# Side-chain replacements in a nanobody designed against an MmcQ-like protein

Target, an MmcQ-like protein: MVELSDIRAATDGLPRSYEVLVRDRIKFRVGQIVYLAVAPDERSMGIAFPRDERDAAIAAEPAKFFRPVPSDERYQWIQVHLDAIDRTELRELVLDAWQLCVPQRVAAEYLARPHRK

Starting nanobody, numbered sequentially along the chain: EVQLVESGGGLVRAGGSLRLSCAASLRTFYFNRRTFGWFRQDPGKEREFVAAIVASDGSTSYPDSVKGRFTISKDNARNAVYLQMNNLKPEDTAVYYCAVSLYYDLDLDTVDYWGQGTQVTVSS

A model of the two together, with the target as the first chain:
């Protein structure tokens, strides 16, 4: 089970990433792009995710992933149940989502450096 | 969760060749964004780096002990990584592990997932 403090830890130190509060929802952005949005009840989050792979991910792991609302289906976006994942999986999802939203050179610079876990 | 399954190990005479395979339980999109490699381990010793293929540009790296004899490659269509081992020596005898990292740097501190290992035995 993952809490908001785990999300903050997983996003900490990612280049150009910052946290904001928008209408009772905690969001993480790169520039103007939201790559992670915590639901108001903090039991789920939306996160940047390849649209072409979303249906397959939901079909394979419906306990972890669910479809965004219809108005959001056009975006590179998936919904995640926070009580269905652990901190290791959270970091994978966060790092992949952040990579989708930054220039390739920014991602490459960060990913080329050794990091403590 | 990522699962890595190695195969292709076995017994071979010195001077021979083996090709190890590592099947990764990742979607092709994520497979293309991961750095993969191979480590090996003698009983009672630390795991030793053998080869890496970097996600960003497909560049490869090898220690001097295997350079020129071993070749790492990726098959993105099959979500598989390979280690071609040529001119094998008795000192290459070890358990070989597939490894994957979210980062472009692959060493013991950056490996995120390990395979179960496959035994390679090189007889003189």

All structures and outcomes described here are computed rather than measured, with each replacement judged from a prediction of the complex.

1. Changing arginine 34 to leucine in CDR1 gives a poorer predicted binder. Arg34 forms a salt bridge with the target's Asp96, whereas the leucine variant cannot be placed reliably on the target. A short hydrocarbon offers the carboxylate neither charge nor hydrogen bonds, which probably explains the loss. The starting design remains the parent.

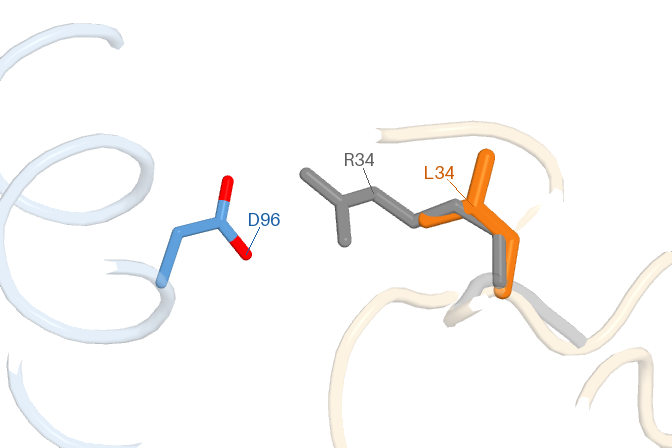
Arginine 34 to leucine near target Asp96, with the variant laid onto the parent's pose (old side chain gray, new orange, target residues blue). Each close-up shows one of several predicted models, with close polar atoms joined by dashes; the description keeps to bonds found in a majority of the models.

2. With asparagine 32 to arginine, also in CDR1, predicted affinity is essentially unchanged. Neither side chain touches the target consistently, so the added charge appears to find no partner. The parent is kept.

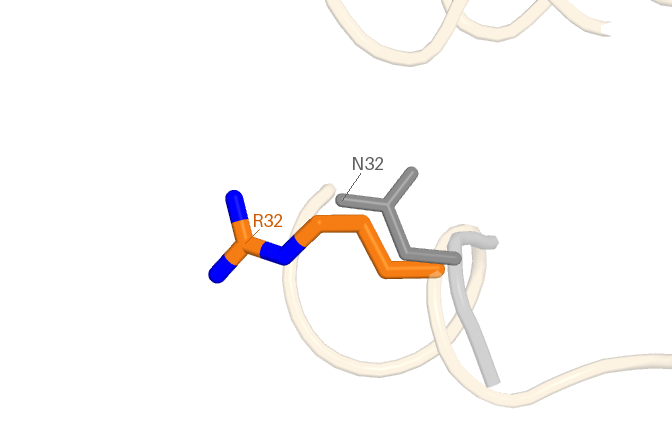
Asparagine 32 to arginine, with no target residue near enough to draw.

3. Phenylalanine 29 to tyrosine in CDR1, together with aspartate 105 to tyrosine in CDR3, is predicted to strengthen binding. Tyr29 still rests against the target's Pro50 and Glu53, but gives up the contact with Leu100 and a backbone hydrogen bond to Glu53, which gains a salt bridge from binder Arg27. Where Asp105 only grazed the target, Tyr105 lies along Ala112, Arg113 and Pro114 and hydrogen-bonds to the His115 backbone. A broad ring plausibly covers this stretch better than a small carboxylate, although the round cannot separate the two replacements. Both enter the new parent.

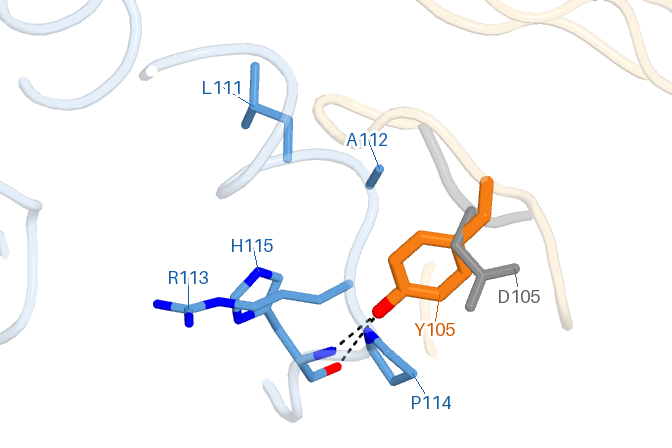
Aspartate 105 to tyrosine beside target residues Leu111 to His115.

4. Predicted affinity rises with leucine 102 to methionine in CDR3. Both side chains lie against Glu92 and Leu95 on a target helix, so the contacts do not explain the gain. The flexible, unbranched methionine may simply fit this surface more closely. It is carried forward.

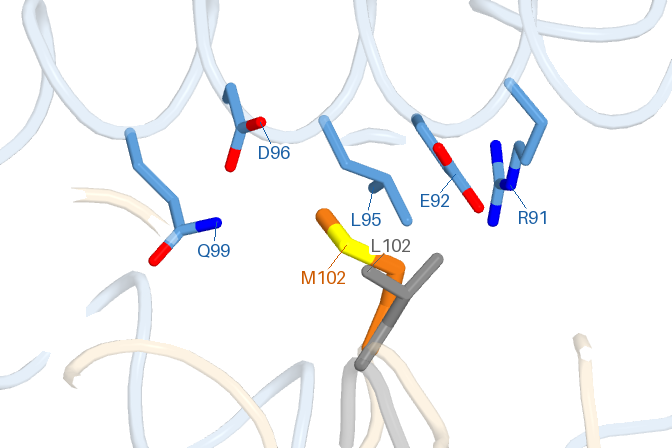
Leucine 102 to methionine near target Glu92, Leu95 and Asp96.

5. Replacing tyrosine 30 with phenylalanine in CDR1 yields a much better predicted binder. Tyr30 touches the target's Phe49 and Asp96, and Phe30 keeps these contacts while also reaching Pro50 and Glu53. Without a hydroxyl to accommodate, the ring can presumably settle further against the nonpolar Phe49 and Pro50. This variant becomes the parent.

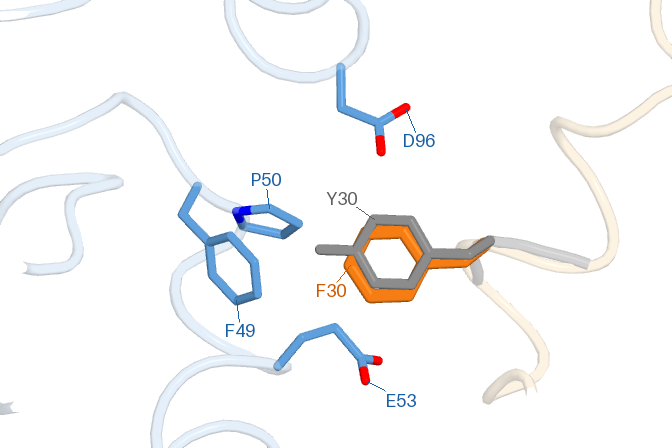
Tyrosine 30 to phenylalanine among target Phe49, Pro50, Glu53 and Asp96.

6. Tyrosine 103 to aspartate in CDR3 is predicted to weaken binding greatly. Tyr103 hydrogen-bonds to the target's Arg91 and leans on Leu111, but the variant has no dependable binding geometry. Although aspartate could in principle pair with arginine, it probably lacks the reach and nonpolar surface needed here. The parent stands.

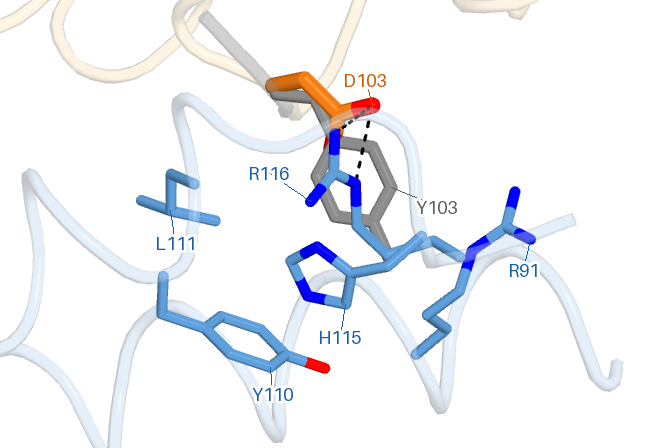
Tyrosine 103 to aspartate near target Arg91, Leu111 and His115.

7. On changing phenylalanine 30 to leucine, predicted affinity falls steeply. The ring's contacts with target Phe49, Pro50, Glu53 and Asp96 shrink to a glancing one with Asp96. Binder Arg27 now touches Ala57 and binder Arg33 forms a salt bridge with Asp96, without making up the loss. The site seems to need a flat ring as well as hydrophobicity, and Phe30 is retained.

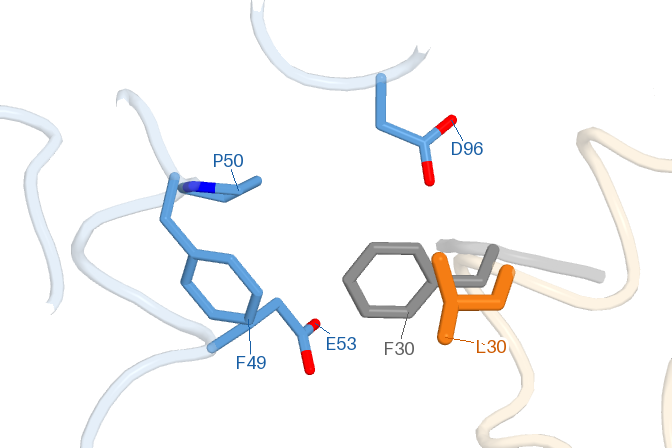
Phenylalanine 30 to leucine among target Phe49, Pro50, Glu53 and Asp96.

8. Arginine 34 to histidine makes a far poorer predicted binder. The parent's salt bridge to target Asp96 gives way to a complex of uncertain arrangement. Histidine is polar, but it is shorter than arginine and mostly uncharged at neutral pH. Taken with round 1, this suggests a need for a long, positive side chain, and Arg34 stays.

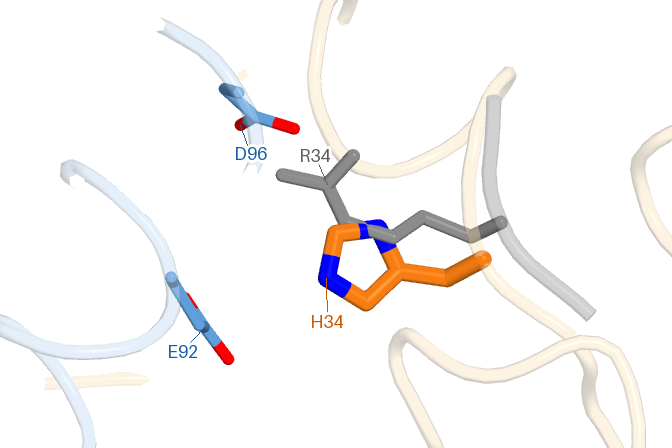
Arginine 34 to histidine near target Glu92 and Asp96.

9. Combining tyrosine 103 to asparagine with tyrosine 105 to methionine sharply lowers predicted affinity. In the parent, these CDR3 rings engage the target's Arg91, Leu111 and the stretch from Ala112 to His115, while the variant finds no trustworthy position. Shortening residue 103 could be enough, judging from round 6, but the share due to Met105 is unknown. Neither replacement is kept.

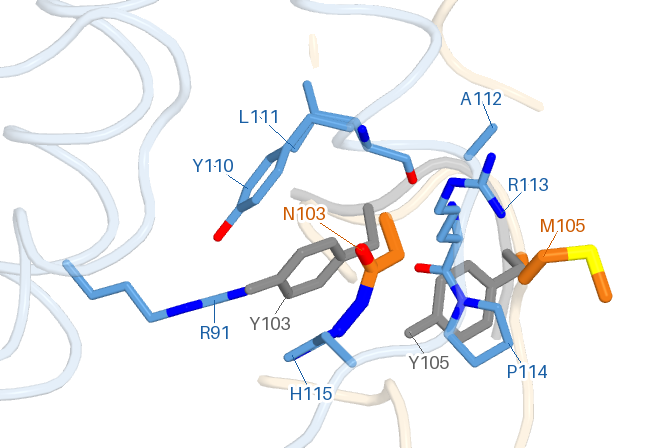
Tyrosine 103 to asparagine and tyrosine 105 to methionine near target Arg91 and Tyr110 to His115.

10. Tyrosine 105 to phenylalanine leaves predicted binding about where it was. The ring still covers the target's Ala112, Arg113 and Pro114, although the parent's hydrogen bonds to the backbone of Arg113 and His115 disappear. The ring therefore appears to matter more than those bonds. With no clear gain, the parent keeps Tyr105.

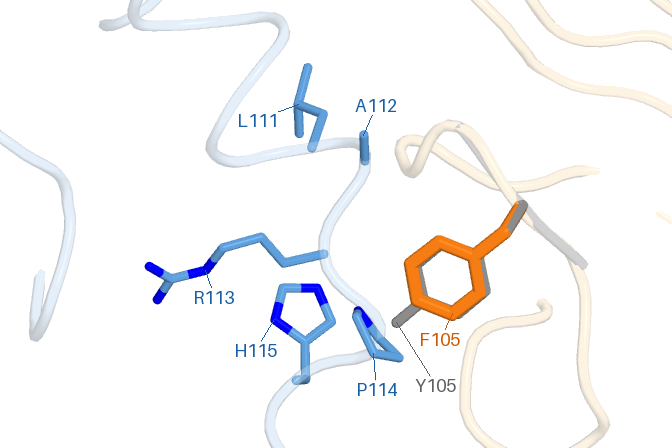
Tyrosine 105 to phenylalanine beside target residues Leu111 to His115.

11. A large drop in predicted affinity follows tyrosine 29 to arginine. The new side chain leaves the target's Pro50 and Glu53 for Phe49 and Phe65, forming salt bridges with Glu61 and Glu89. Meanwhile binder Arg27 loses Glu53 and Ala56, and framework Glu1 loses its backbone hydrogen bond to target Glu89. The new charge pairs apparently do not repay this rearrangement, and the variant is dropped.

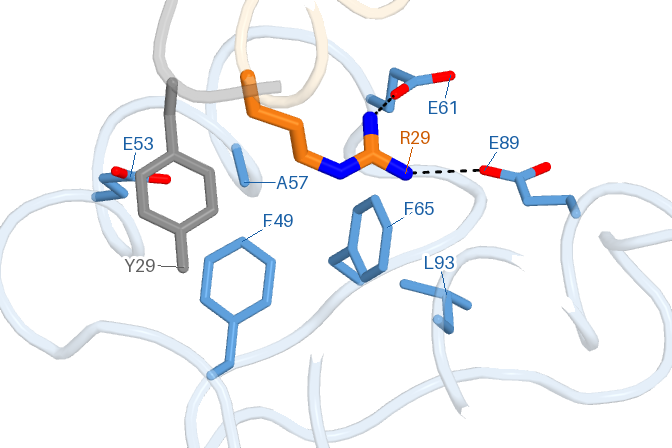
Tyrosine 29 to arginine near target Phe49, Glu61, Phe65 and Glu89, with the parent laid onto the new pose.

12. Phenylalanine 30 to lysine, paired with methionine 102 to leucine, is predicted to weaken binding severely. Lys30 leaves the target's Phe49, Pro50 and Glu53 and only brushes Glu92 and Asp96, while Leu102 keeps methionine's partners. Among other shifts, binder Tyr29 reaches Phe49 and binder Tyr113 loses Thr88. Both replacements probably cost something, since one removes the ring favored in round 7 and the other undoes round 4. The parent is unchanged.

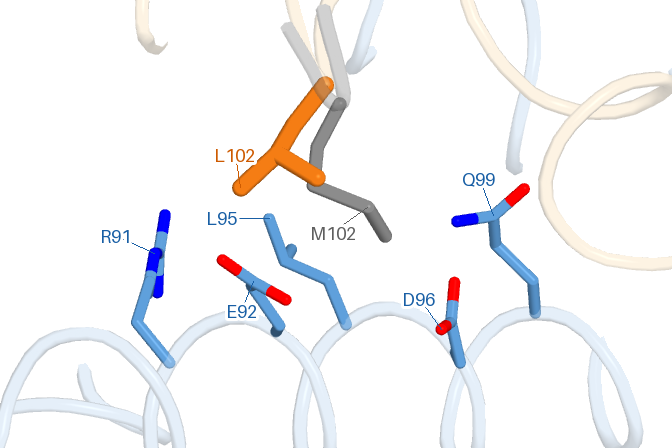
Methionine 102 to leucine near target Glu92, Leu95 and Asp96.

13. Aspartate 109 to tyrosine and tyrosine 113 to phenylalanine, both in CDR3, together give a poorer predicted binder. Asp109 lies against the target's Lys117, whereas Tyr109 makes only marginal contact with Arg116 and Lys117. Phe113 stays on target Thr88 and Glu92 but cannot hydrogen-bond to Glu92, and binder Glu1 loses its bond to Glu89. Removing either the acid beside a lysine or the hydroxyl beside a glutamate could be responsible. Both replacements are discarded.

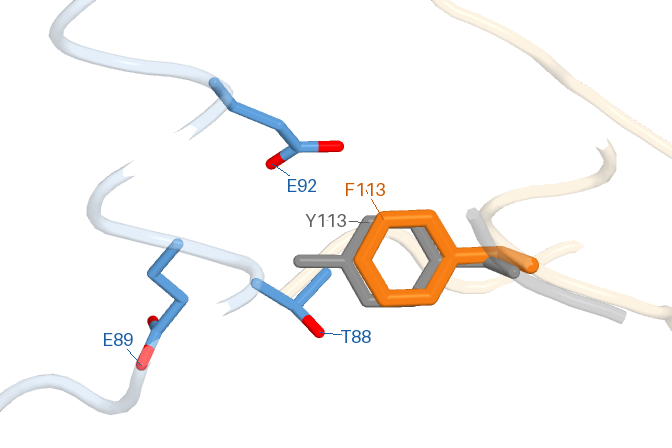
Tyrosine 113 to phenylalanine near target Thr88, Glu89 and Glu92.

14. Predicted affinity falls a long way with tyrosine 104 to isoleucine in CDR3. Isoleucine preserves the contacts with target Ala108 and Ala112 and the backbone hydrogen bond with Leu111, but no longer packs against Leu111. Binder Tyr103 exchanges its hydrogen bond to Arg91 for contacts with Arg113 and Pro114, and binder Phe30 loses Pro50 and Glu53. The larger ring may thus help seat both loops, and it is retained.

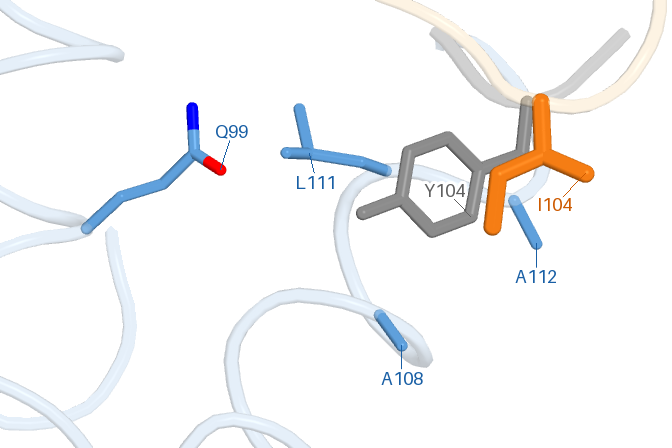
Tyrosine 104 to isoleucine near target Ala108, Leu111 and Ala112.

15. Methionine 102 to threonine with tyrosine 104 to isoleucine is again a much poorer predicted binder. The parent's side chains span the target's Glu92, Leu95, Ala108, Leu111 and Ala112, but the variant cannot be positioned with any certainty. Both new residues are smaller and branch near the backbone, which may suit this helical surface poorly. Since Ile104 alone is already costly, threonine's effect is unresolved. The parent remains.

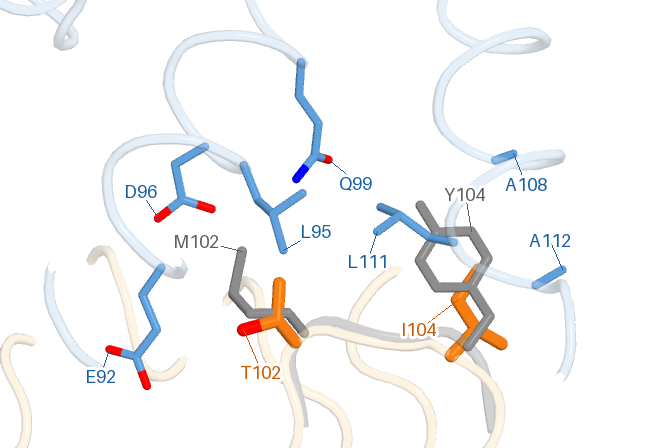
Methionine 102 to threonine and tyrosine 104 to isoleucine near target Glu92, Leu95, Ala108 and Leu111.

16. Changing tyrosine 29 to methionine and phenylalanine 30 to asparagine is predicted to weaken binding considerably. Met29 maintains contact with the target's Pro50 and Glu53, but Asn30 retains only a faint touch on Asp96. Binder Arg27 loses Glu53 and Ala56, while binder Arg33 pairs with Asp96. The withdrawal of residue 30 resembles round 7, though methionine may also contribute. Neither is carried forward.

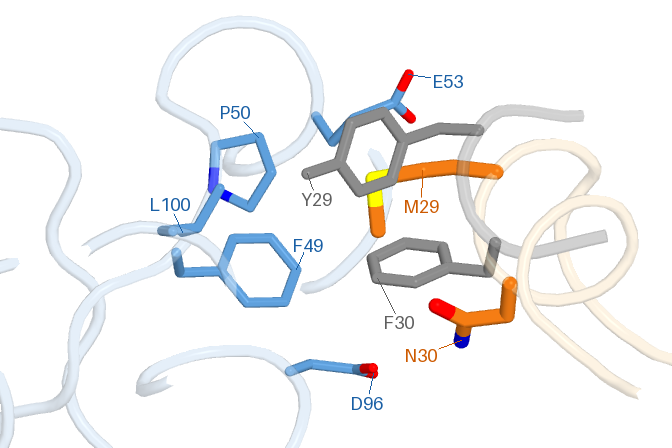
Tyrosine 29 to methionine and phenylalanine 30 to asparagine near target Phe49, Pro50, Glu53 and Asp96.

17. With tyrosine 29 to asparagine, predicted affinity drops markedly. Asn29 hydrogen-bonds to the target's Glu53, but both it and binder Phe30 lose Pro50. Binder Arg27 moves from Glu53 and Ala56 to Glu61 and Phe65, and binder Arg33 pairs with Asp96. A small amide seems unable to hold CDR1 over the proline as a ring does, and the parent is kept.

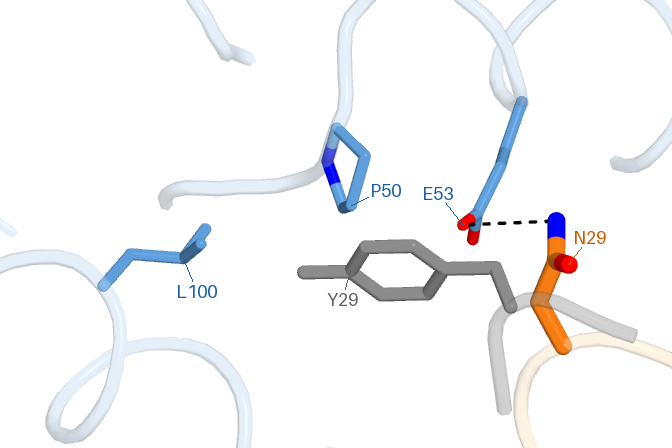
Tyrosine 29 to asparagine near target Pro50, Glu53 and Leu100.

The best design is the parent established in round 5, which differs from the start by Tyr29, Phe30, Met102 and Tyr105. It is a far better predicted binder, with a confidently modelled interface.

Final nanobody: EVQLVESGGGLVRAGGSLRLSCAASLRTYFFNRRTFGWFRQDPGKEREFVAAIVASDGSTSYPDSVKGRFTISKDNARNAVYLQMNNLKPEDTAVYYCAVSMYYYLDLDTVDYWGQGTQVTVSS

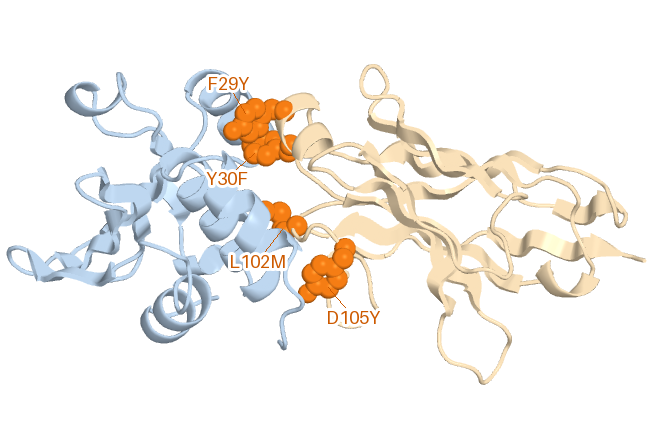
The final complex, with the target pale blue, the binder pale orange and the side chains that differ from the start as orange spheres.

For this target, the predictions favor aromatic side chains in both binding loops, supported by well-placed polar groups. In CDR1, they favor a ring at position 29 over the target's Pro50 and Glu53, phenylalanine at 30 against Phe49 and Pro50, and arginine at 34 opposite Asp96. In CDR3, they favor methionine at 102 against Glu92 and Leu95, tyrosine at 103 between Arg91 and Leu111, and tyrosine at 104 on Ala108, Leu111 and Ala112. Either tyrosine or phenylalanine serves at 105, along Ala112 to Pro114. Binder Asp109 and Tyr113 are best preserved, though they were only tested together, while position 32 tolerates arginine without benefit. The changes to avoid are removing the charge at 34 and trading the rings at 29, 30, 103 or 104 for aliphatic, small polar or charged side chains, even where these make a new hydrogen bond or salt bridge.